# Tuning a minibinder against a CYTH domain

This site poses a mixed chemical problem: exposed hydrophobic side chains lie among acidic and basic ones, spread over helices, strands and loops. A binder has to cover the greasy surface without leaving polar groups buried and unpartnered. The target is a CYTH domain-containing protein from the Terrabacteria group, and the binder has 65 residues. All structures and binding effects here are computed, and none has been tested experimentally.

Target sequence: MSNAIEIEAKALVRKEDYEKLAALFPKGKKISQTNYYIDSESRDLAQEGIALRVREKEGAYEMTLKTPLSEGLLEKNCPIDPEDFQSLLKKGLFPKNDIARFLTMLDFDVDTLRILTSLSTDRIDVPYEGGLLSLDKNEYSSQTDYEIEFEYNNLEGAQKLLRGLLQKEGIPCELSTSTKGGRAMKAIGK

Starting binder: MLEDIINGRRVLAFRIDDNDDPDEPGLYRFEVERRDGDEWVLAPVDDFVFTVNPDRRKNYRDSDF

The two are predicted to dock like this:
Amino acid sequence: MSNAIEIEAKALVRKEDYEKLAALFPKGKKISQTNYYIDSESRDLAQEGIALRVREKEGAYEMTLKTPLSEGLLEKNCPIDPEDFQSLLKKGLFPKNDIARFLTMLDFDVDTLRILTSLSTDRIDVPYEGGLLSLDKNEYSSQTDYEIEFEYNNLEGAQKLLRGLLQKEGIPCELSTSTKGGRAMKAIGK
Amino acid sequence: MLEDIINGRRVLAFRIDDNDDPDEPGLYRFEVERRDGDEWVLAPVDDFVFTVNPDRRKNYRDSDF
Repeated sequence: MSNAIEIEAKALVRKEDYEKLAALFPKGKKISQTNYYIDSESRDLAQEGIALRVREKEGAYEMTLKTPLSEGLLEKNCPIDPEDFQSLLKKGLFPKNDIARFLTMLDFDVDTLRILTSLSTDRIDVPYEGGLLSLDKNEYSSQTDYEIEFEYNNLEGAQKLLRGLLQKEGIPCELSTSTKGGRAMKAIGK
Repeated sequence: MLEDIINGRRVLAFRIDDNDDPDEPGLYRFEVERRDGDEWVLAPVDDFVFTVNPDRRKNYRDSDF
């Protein structure tokens, strides 16, 4: 099981600017993925700052828990087989995995957790300046947004290089701290 | 060692990898406050590891709501 750490800078861009960037990297690796975001109807996880999702990518499903602490972020990843994913999606049956045990130990009721929404991403991955540039077209709740992510080995470098790329291409640069999950969940109502 | 409160439960997290730099990501073991009879005790969460990322902690709390 992988508990890898990502350091990245992100920016939301306009459709025409996304298309300009995509045209610069015609040999980028194209990937499709869908994130399924999980909480209770009363948003019990979100009230504690906890994010829970299943990502479907290349036929595999991975559940990720993110829990903020004063010193950082707890990240836990668990593979989910397709039958367990369908049981969660169709019947609200939460998988019996390490994430379920952790949440139960904290007195969350996993039986109230449901997939509430999803966000589909068409991604172009590009090796760039010693990091990984991701050009994302995201679709959720009848909306589309476009997002540039740059993963790098340190935050200052990630921000500098992403700004530099956008400025060189004449693209308005406003780095973002929003997450795909935050936008998807906001779109279905608080 | 980290200490916090999650969903009203006291949580302790102990770094278990060999890297002692507190600003780098690491693997942690959790202990969670639980009821054992008439007492409150800290019980380990077996087979759980924790990755701390100090560069994300401030932003994560604001952006994931």

Each mutant is compared with the baseline, meaning the best design so far. Residues belong to the binder unless I label them as the target's.

## 1. N7→I, F48→L, D55→V and R56→N

According to the prediction, this mutant binds worse than the starting baseline. Loop residue N7 originally hydrogen-bonds to the backbone of target L106, and strand residue F48 lies against target L74, K76 and F102. D55 and R56 make little contact. The mutant cannot be placed reliably, so no single substitution takes the blame.

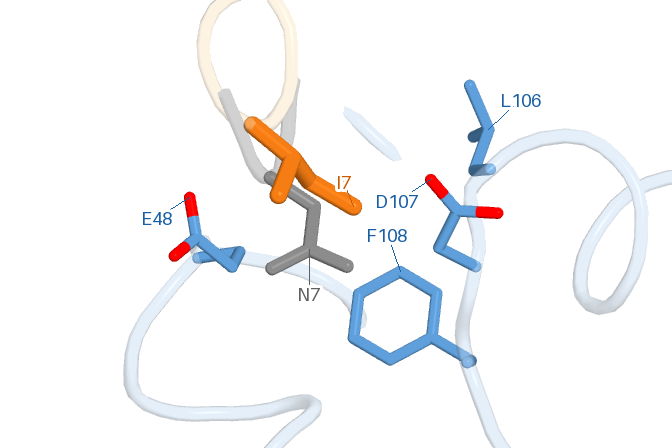
N7→I beside target E48, L106, D107 and F108, with the old side chain gray, the new one orange and target residues blue. Only one of the repeated predictions is pictured each time, with dashes for its possible hydrogen bonds; the text counts only contacts that most of the models share.

## 2. V45→D

Following V45→D, the modeled complex is far less stable. The loop valine only grazes target F102 and M105. A carboxylate may be costly near that greasy surface in this particular arrangement, but the mutant has no trustworthy pose to confirm it.

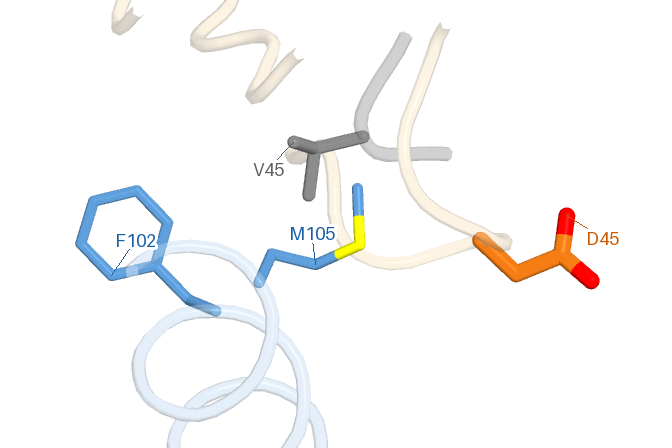
V45→D near target F102 and M105, with the mutant laid onto the earlier pose.

## 3. F48→L

Now F48→L is made alone, and the predicted outcome is a large improvement. The binder shifts: leucine leaves target L74 and K76 and sits against the helix bearing target D98, R101 and F102. The backbones of D46 and V49 gain hydrogen bonds to target R101 and K76, respectively. The smaller side chain probably lets the strand settle better. L48 is carried forward.

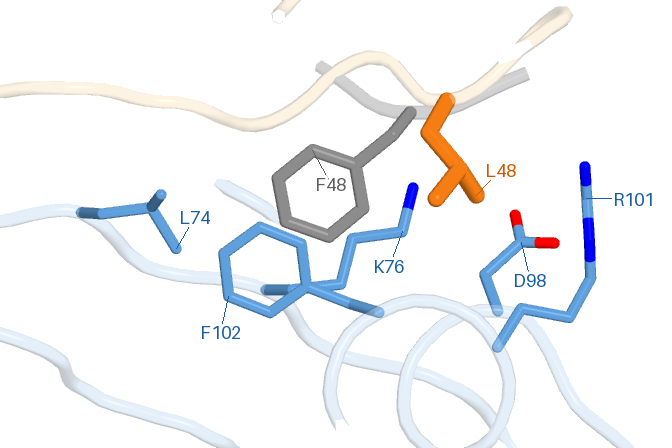
F48→L among target L74, K76, D98, R101 and F102.

## 4. I6→Y, A13→I and Y60→I

This mutant is predicted to be a far weaker binder than the baseline. Beforehand, I6 touches target L106, A13 skims target L69, and Y60 contacts target I5 and L73 while hydrogen-bonding to target K66. Crowding at the strand positions or loss of the loop tyrosine's hydroxyl could matter, but the new placement is too uncertain to tell.

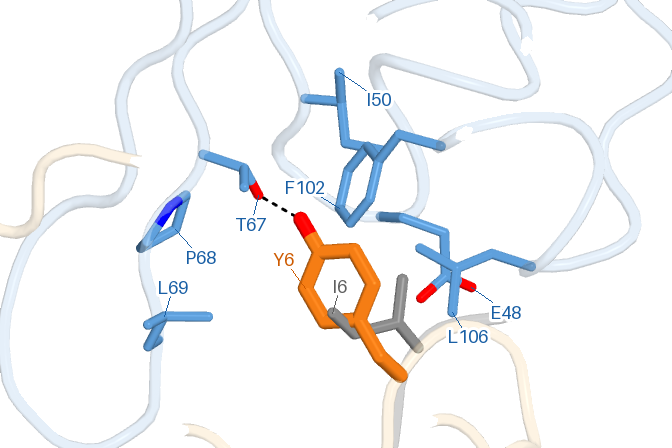
I6→Y with target E48, I50, L69 and L106 nearby.

## 5. D47→G

The computed verdict on D47→G is a setback. Neither residue holds a steady target contact from this loop. Farther along, P54 and R56 lose backbone hydrogen bonds to target G72 and E71. Glycine may loosen the chain, though local contacts don't explain the result.

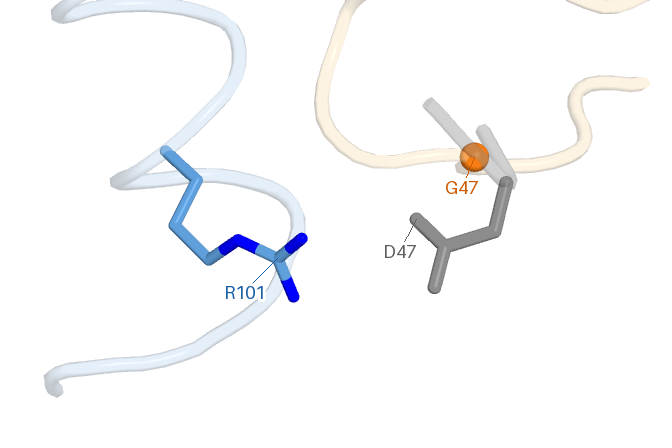
D47→G near target R101.

## 6. F30→V, A43→I, N53→I and R57→Y

The prediction has this mutant binding better than the baseline. In the loops, I43 reaches target M105, and Y57 covers target I5 and I7, where arginine only brushed target L155. On the strands, V30 still touches target L74, and I53 keeps the backbone pairing with target L73. Added hydrophobic coverage is a plausible cause, although no substitution is isolated. All four join the baseline.

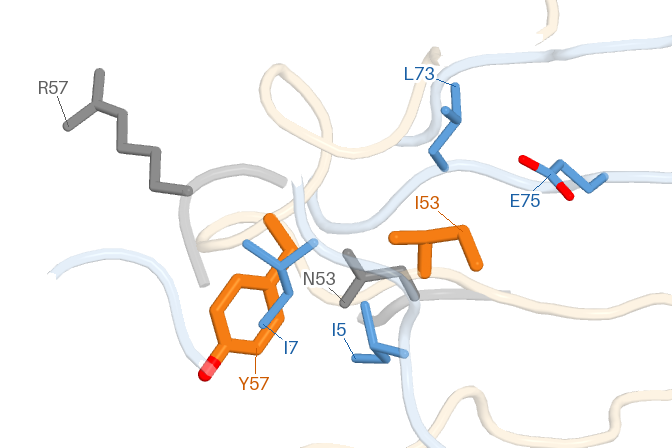
N53→I and R57→Y with target I5, I7, L73 and E75.

## 7. F50→K

After F50→K, the complex is predicted to be far less stable. The strand phenylalanine spans target L74, K76 and F102. Lysine retains the leucine contact but brings a positive charge close to target K76, which also loses its hydrogen bond to V49. Lost aromatic burial and repulsion likely add up.

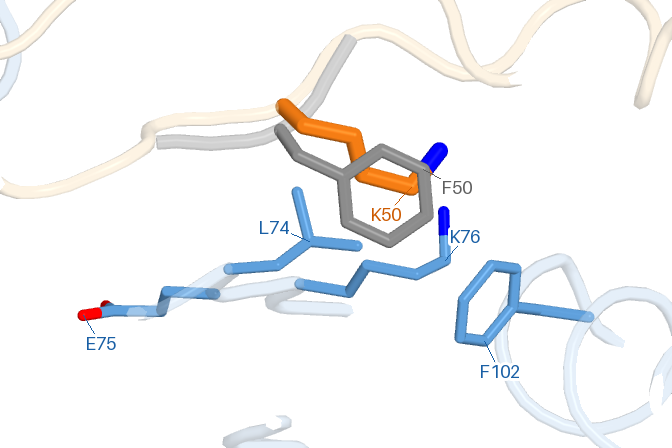
F50→K beside target L74, E75, K76 and F102.

## 8. N7→R, E24→D, I43→V and T51→S

These substitutions go in together, and computed binding declines. R7 stays against target E48 and F108 but lacks asparagine's hydrogen bonds in this model. V43 still meets target M105, S51 keeps its backbone pairing with target E75, and position 24 loses only a glancing contact. The missing bonds are suspects, but the cost could be shared.

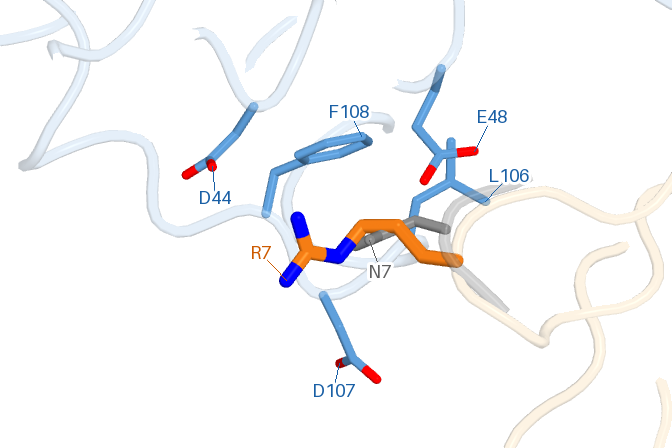
N7→R among target D44, E48, L106, D107 and F108.

## 9. N7→S, R9→G and P54→I

This mutant is expected to be a much weaker binder. Strand residue R9 lies on target L106 and forms a salt bridge with target D107, and glycine gives up nearly all of that. S7 loses the bond to the backbone of target D107, while I54 only skims target E71 and G72. A poorer grip around target D107 is a reasonable reading, and glycine may also destabilize the strand.

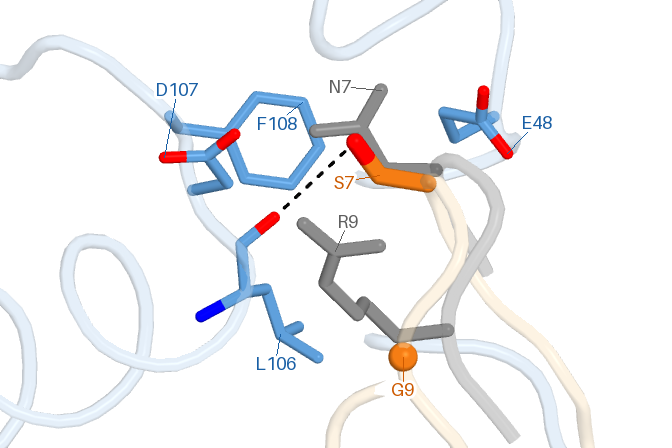
N7→S and R9→G facing target E48, L106, D107 and F108.

## 10. P44→A, V45→D and D62→S

The modeled result for this trio is an improvement. Loop residue D62 had a salt bridge with target K66 and a backbone bond to target E8. S62 instead hydrogen-bonds to target E6 through both backbone and side chain, and nestles against target E8 and E151. A neutral hydroxyl plausibly suits those acidic neighbors.

A44 remains marginal, and D45 gives up valine's contacts with target F102 and M105. V45→D hurt badly in mutant 2, so its cost is either context-dependent or outweighed here. All three are carried forward.

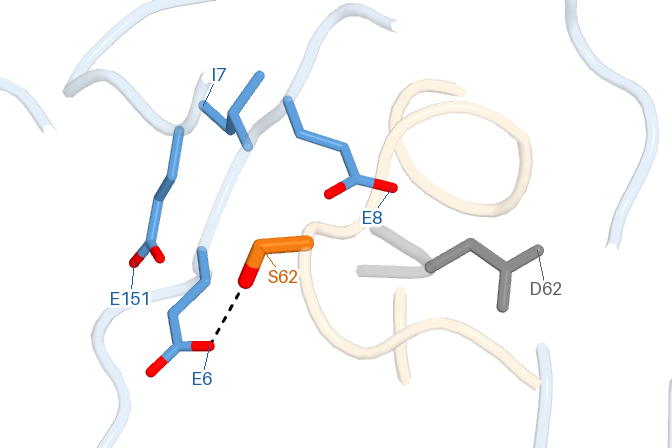
D62→S near target E6, I7, E8 and E151, with the old binder laid onto the new pose.

## 11. N7→L

According to the prediction, N7→L binds worse than the baseline. Leucine keeps the backbone bond to target E48 and rests against target D107 and F108. Its side chain cannot replace the amide's hydrogen bonds to the backbone of target L106 and D107, which suggests that filling this space is not enough.

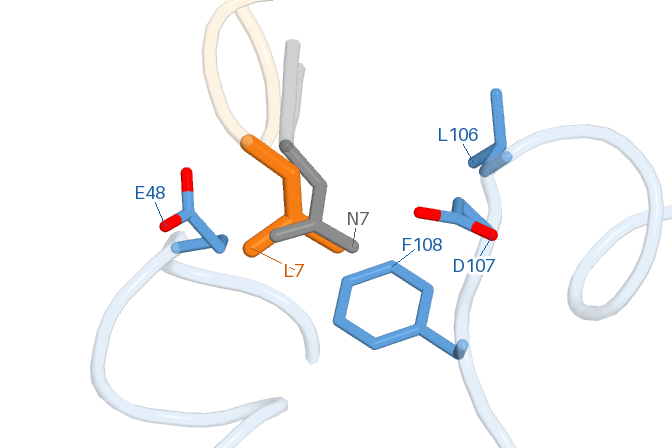
N7→L beside target E48, L106, D107 and F108.

## 12. F65→L

Following F65→L, the modeled complex is about equally stable. The terminal leucine retains contacts with target A51, R53, T64, K66 and G181 but drops those with target Y37, L52 and K180. A new salt bridge from D64 to target K66 may compensate. The baseline keeps F65.

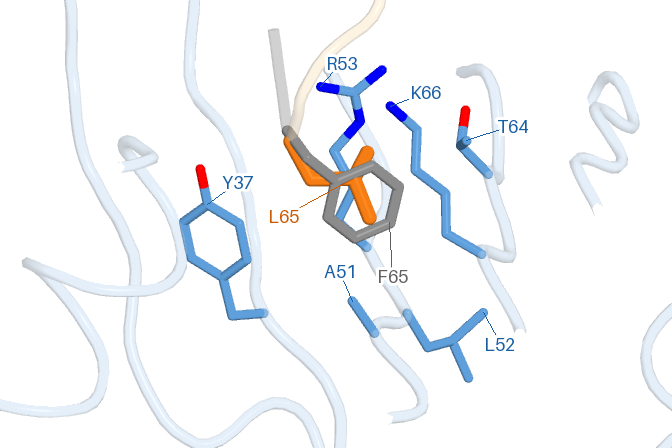
F65→L among target Y37, A51, L52, R53, T64 and K66.

## 13. N7→E, N59→T and F65→I

With these three changes, predicted binding declines sharply. E7 puts a negative charge next to target E48 and loses asparagine's hydrogen bonds. I65 retains only target A51 and K66, T59 moves from target T177 to L155, and the whole pose shifts. Both repulsion and a poorly seated terminus could contribute.

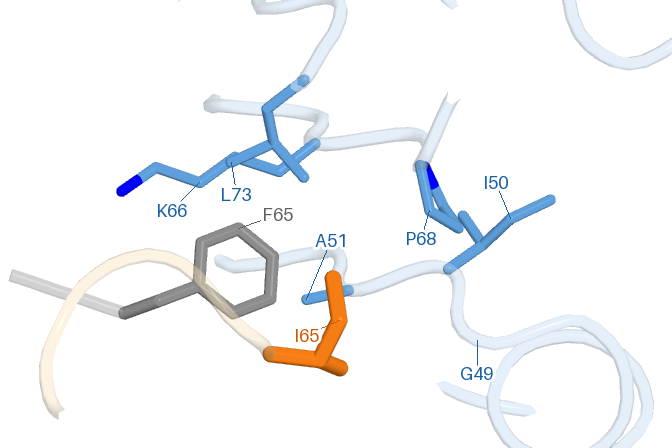
F65→I near target I50, A51, K66 and P68, with the old binder laid onto the new pose.

## 14. T51→R

The T51→R mutant is about level with the baseline in predicted binding. Arginine preserves the strand's backbone pairing with target E75 and adds a salt bridge to it. Desolvation and the ordering of a long side chain may cancel that gain, and V30 also trades target L74 for M105. T51 stays.

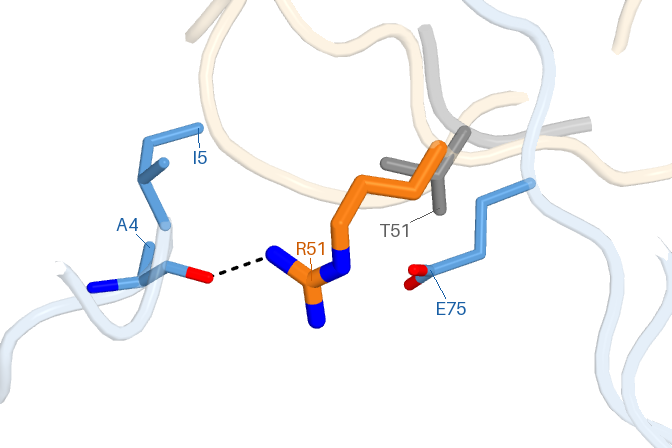
T51→R with target A4, I5 and E75.

## 15. N7→D, L48→K and F50→M

In the prediction, this combination is a major setback. L48 and F50 had jointly covered target F102 and its surroundings. The substitutions put a charge in that patch, remove an aromatic ring and add an acid at the position facing target E48. Each could hurt, but no dependable pose emerges to distinguish them.

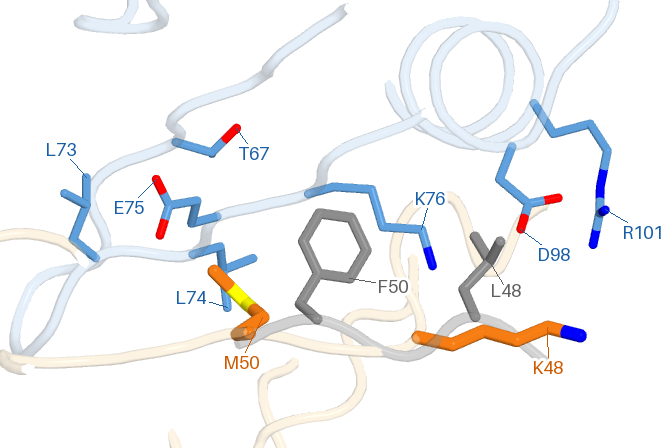
F50→M and L48→K near target L74, K76, D98 and R101, with the mutant laid onto the earlier pose.

## 16. N7→R

On its own, N7→R is predicted to bind about as well as the baseline. Arginine contacts target E48, D107 and F108 and, unlike in mutant 8, hydrogen-bonds to the backbone of target D107. Set against leucine, this suggests that donating a hydrogen bond here matters more than size. N7 is retained.

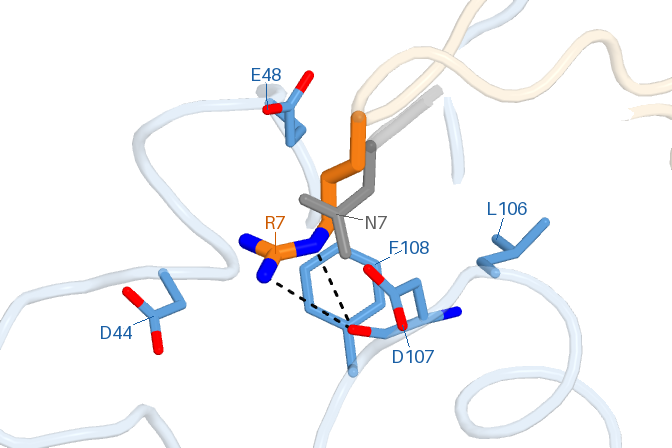
N7→R beside target D44, E48, L106, D107 and F108.

## 17. N59→G

After N59→G, the computed complex is less stable. Asparagine rests on target T177, whereas glycine only brushes target K10 and T177. The lost contact and a floppier loop are both plausible costs.

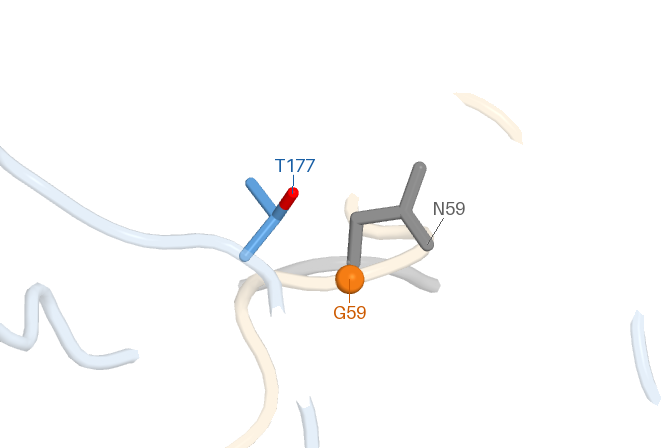
N59→G next to target T177.

## 18. R9→Y, D55→R, Y60→V and F65→W

These four substitutions bring a predicted decline in binding. Y9 replaces the salt bridge to target D107 with a hydrogen bond. V60 loses tyrosine's contact with target T177 and its backbone pairing with target E8. R55 gains a salt bridge to target E71 and W65 reaches target T179, but the losses apparently outweigh those gains.

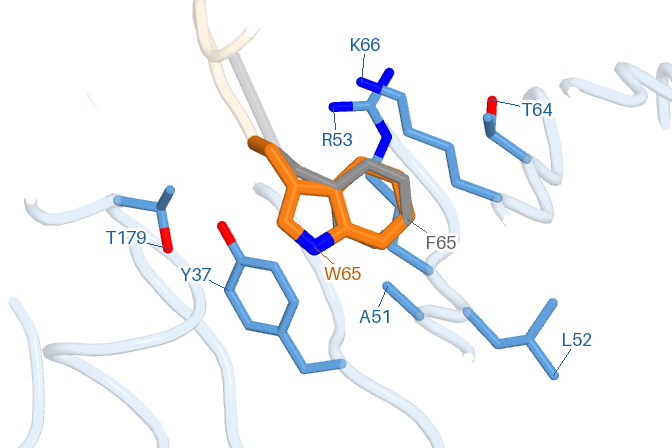
F65→W among target Y37, A51, R53, K66 and T179.

## What this target wants

The best design is mutant 10, which is predicted to bind far better than the start and has a confidently modeled interface. It carries F30→V, A43→I, P44→A, V45→D, F48→L, N53→I, R57→Y and D62→S.

Final sequence: MLEDIINGRRVLAFRIDDNDDPDEPGLYRVEVERRDGDEWVLIADDDLVFTVIPDRYKNYRSSDF

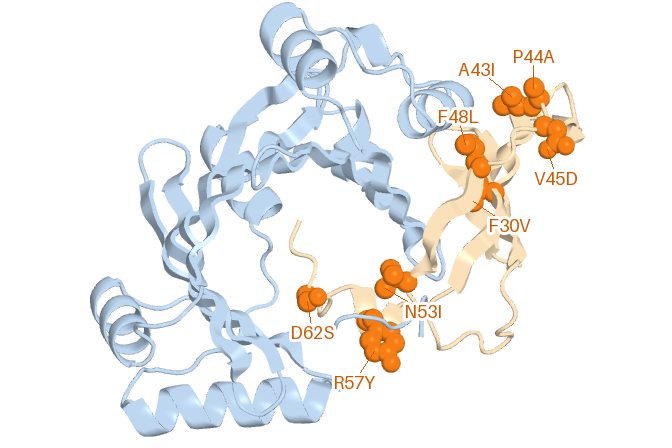
The final complex, with the target pale blue, the binder pale orange and side chains that differ from the start as orange spheres.

The predictions favor hydrophobic cover around target L74, F102 and M105. The clearest evidence is for leucine over phenylalanine at 48 and phenylalanine over lysine at 50, with V30, V32 and I43 completing the patch. Positions 51 and 53 pair with target E75 and L73 through the backbone and seem less particular about side chains.

Near target L106 and D107, the models favor a hydrogen-bond donor at 7, either asparagine or arginine, and probably a salt-bridging arginine at 9. Toward the C-terminus they favor tyrosines at 57 and 60 and a small neutral polar residue at 62, though that evidence comes from combined substitutions. Position 65 accepts phenylalanine or leucine.

The predictions argue against lysine in the hydrophobic patch, leucine or probably an acid at 7, and glycine at 47 or 59. An added salt bridge alone does not guarantee better predicted binding.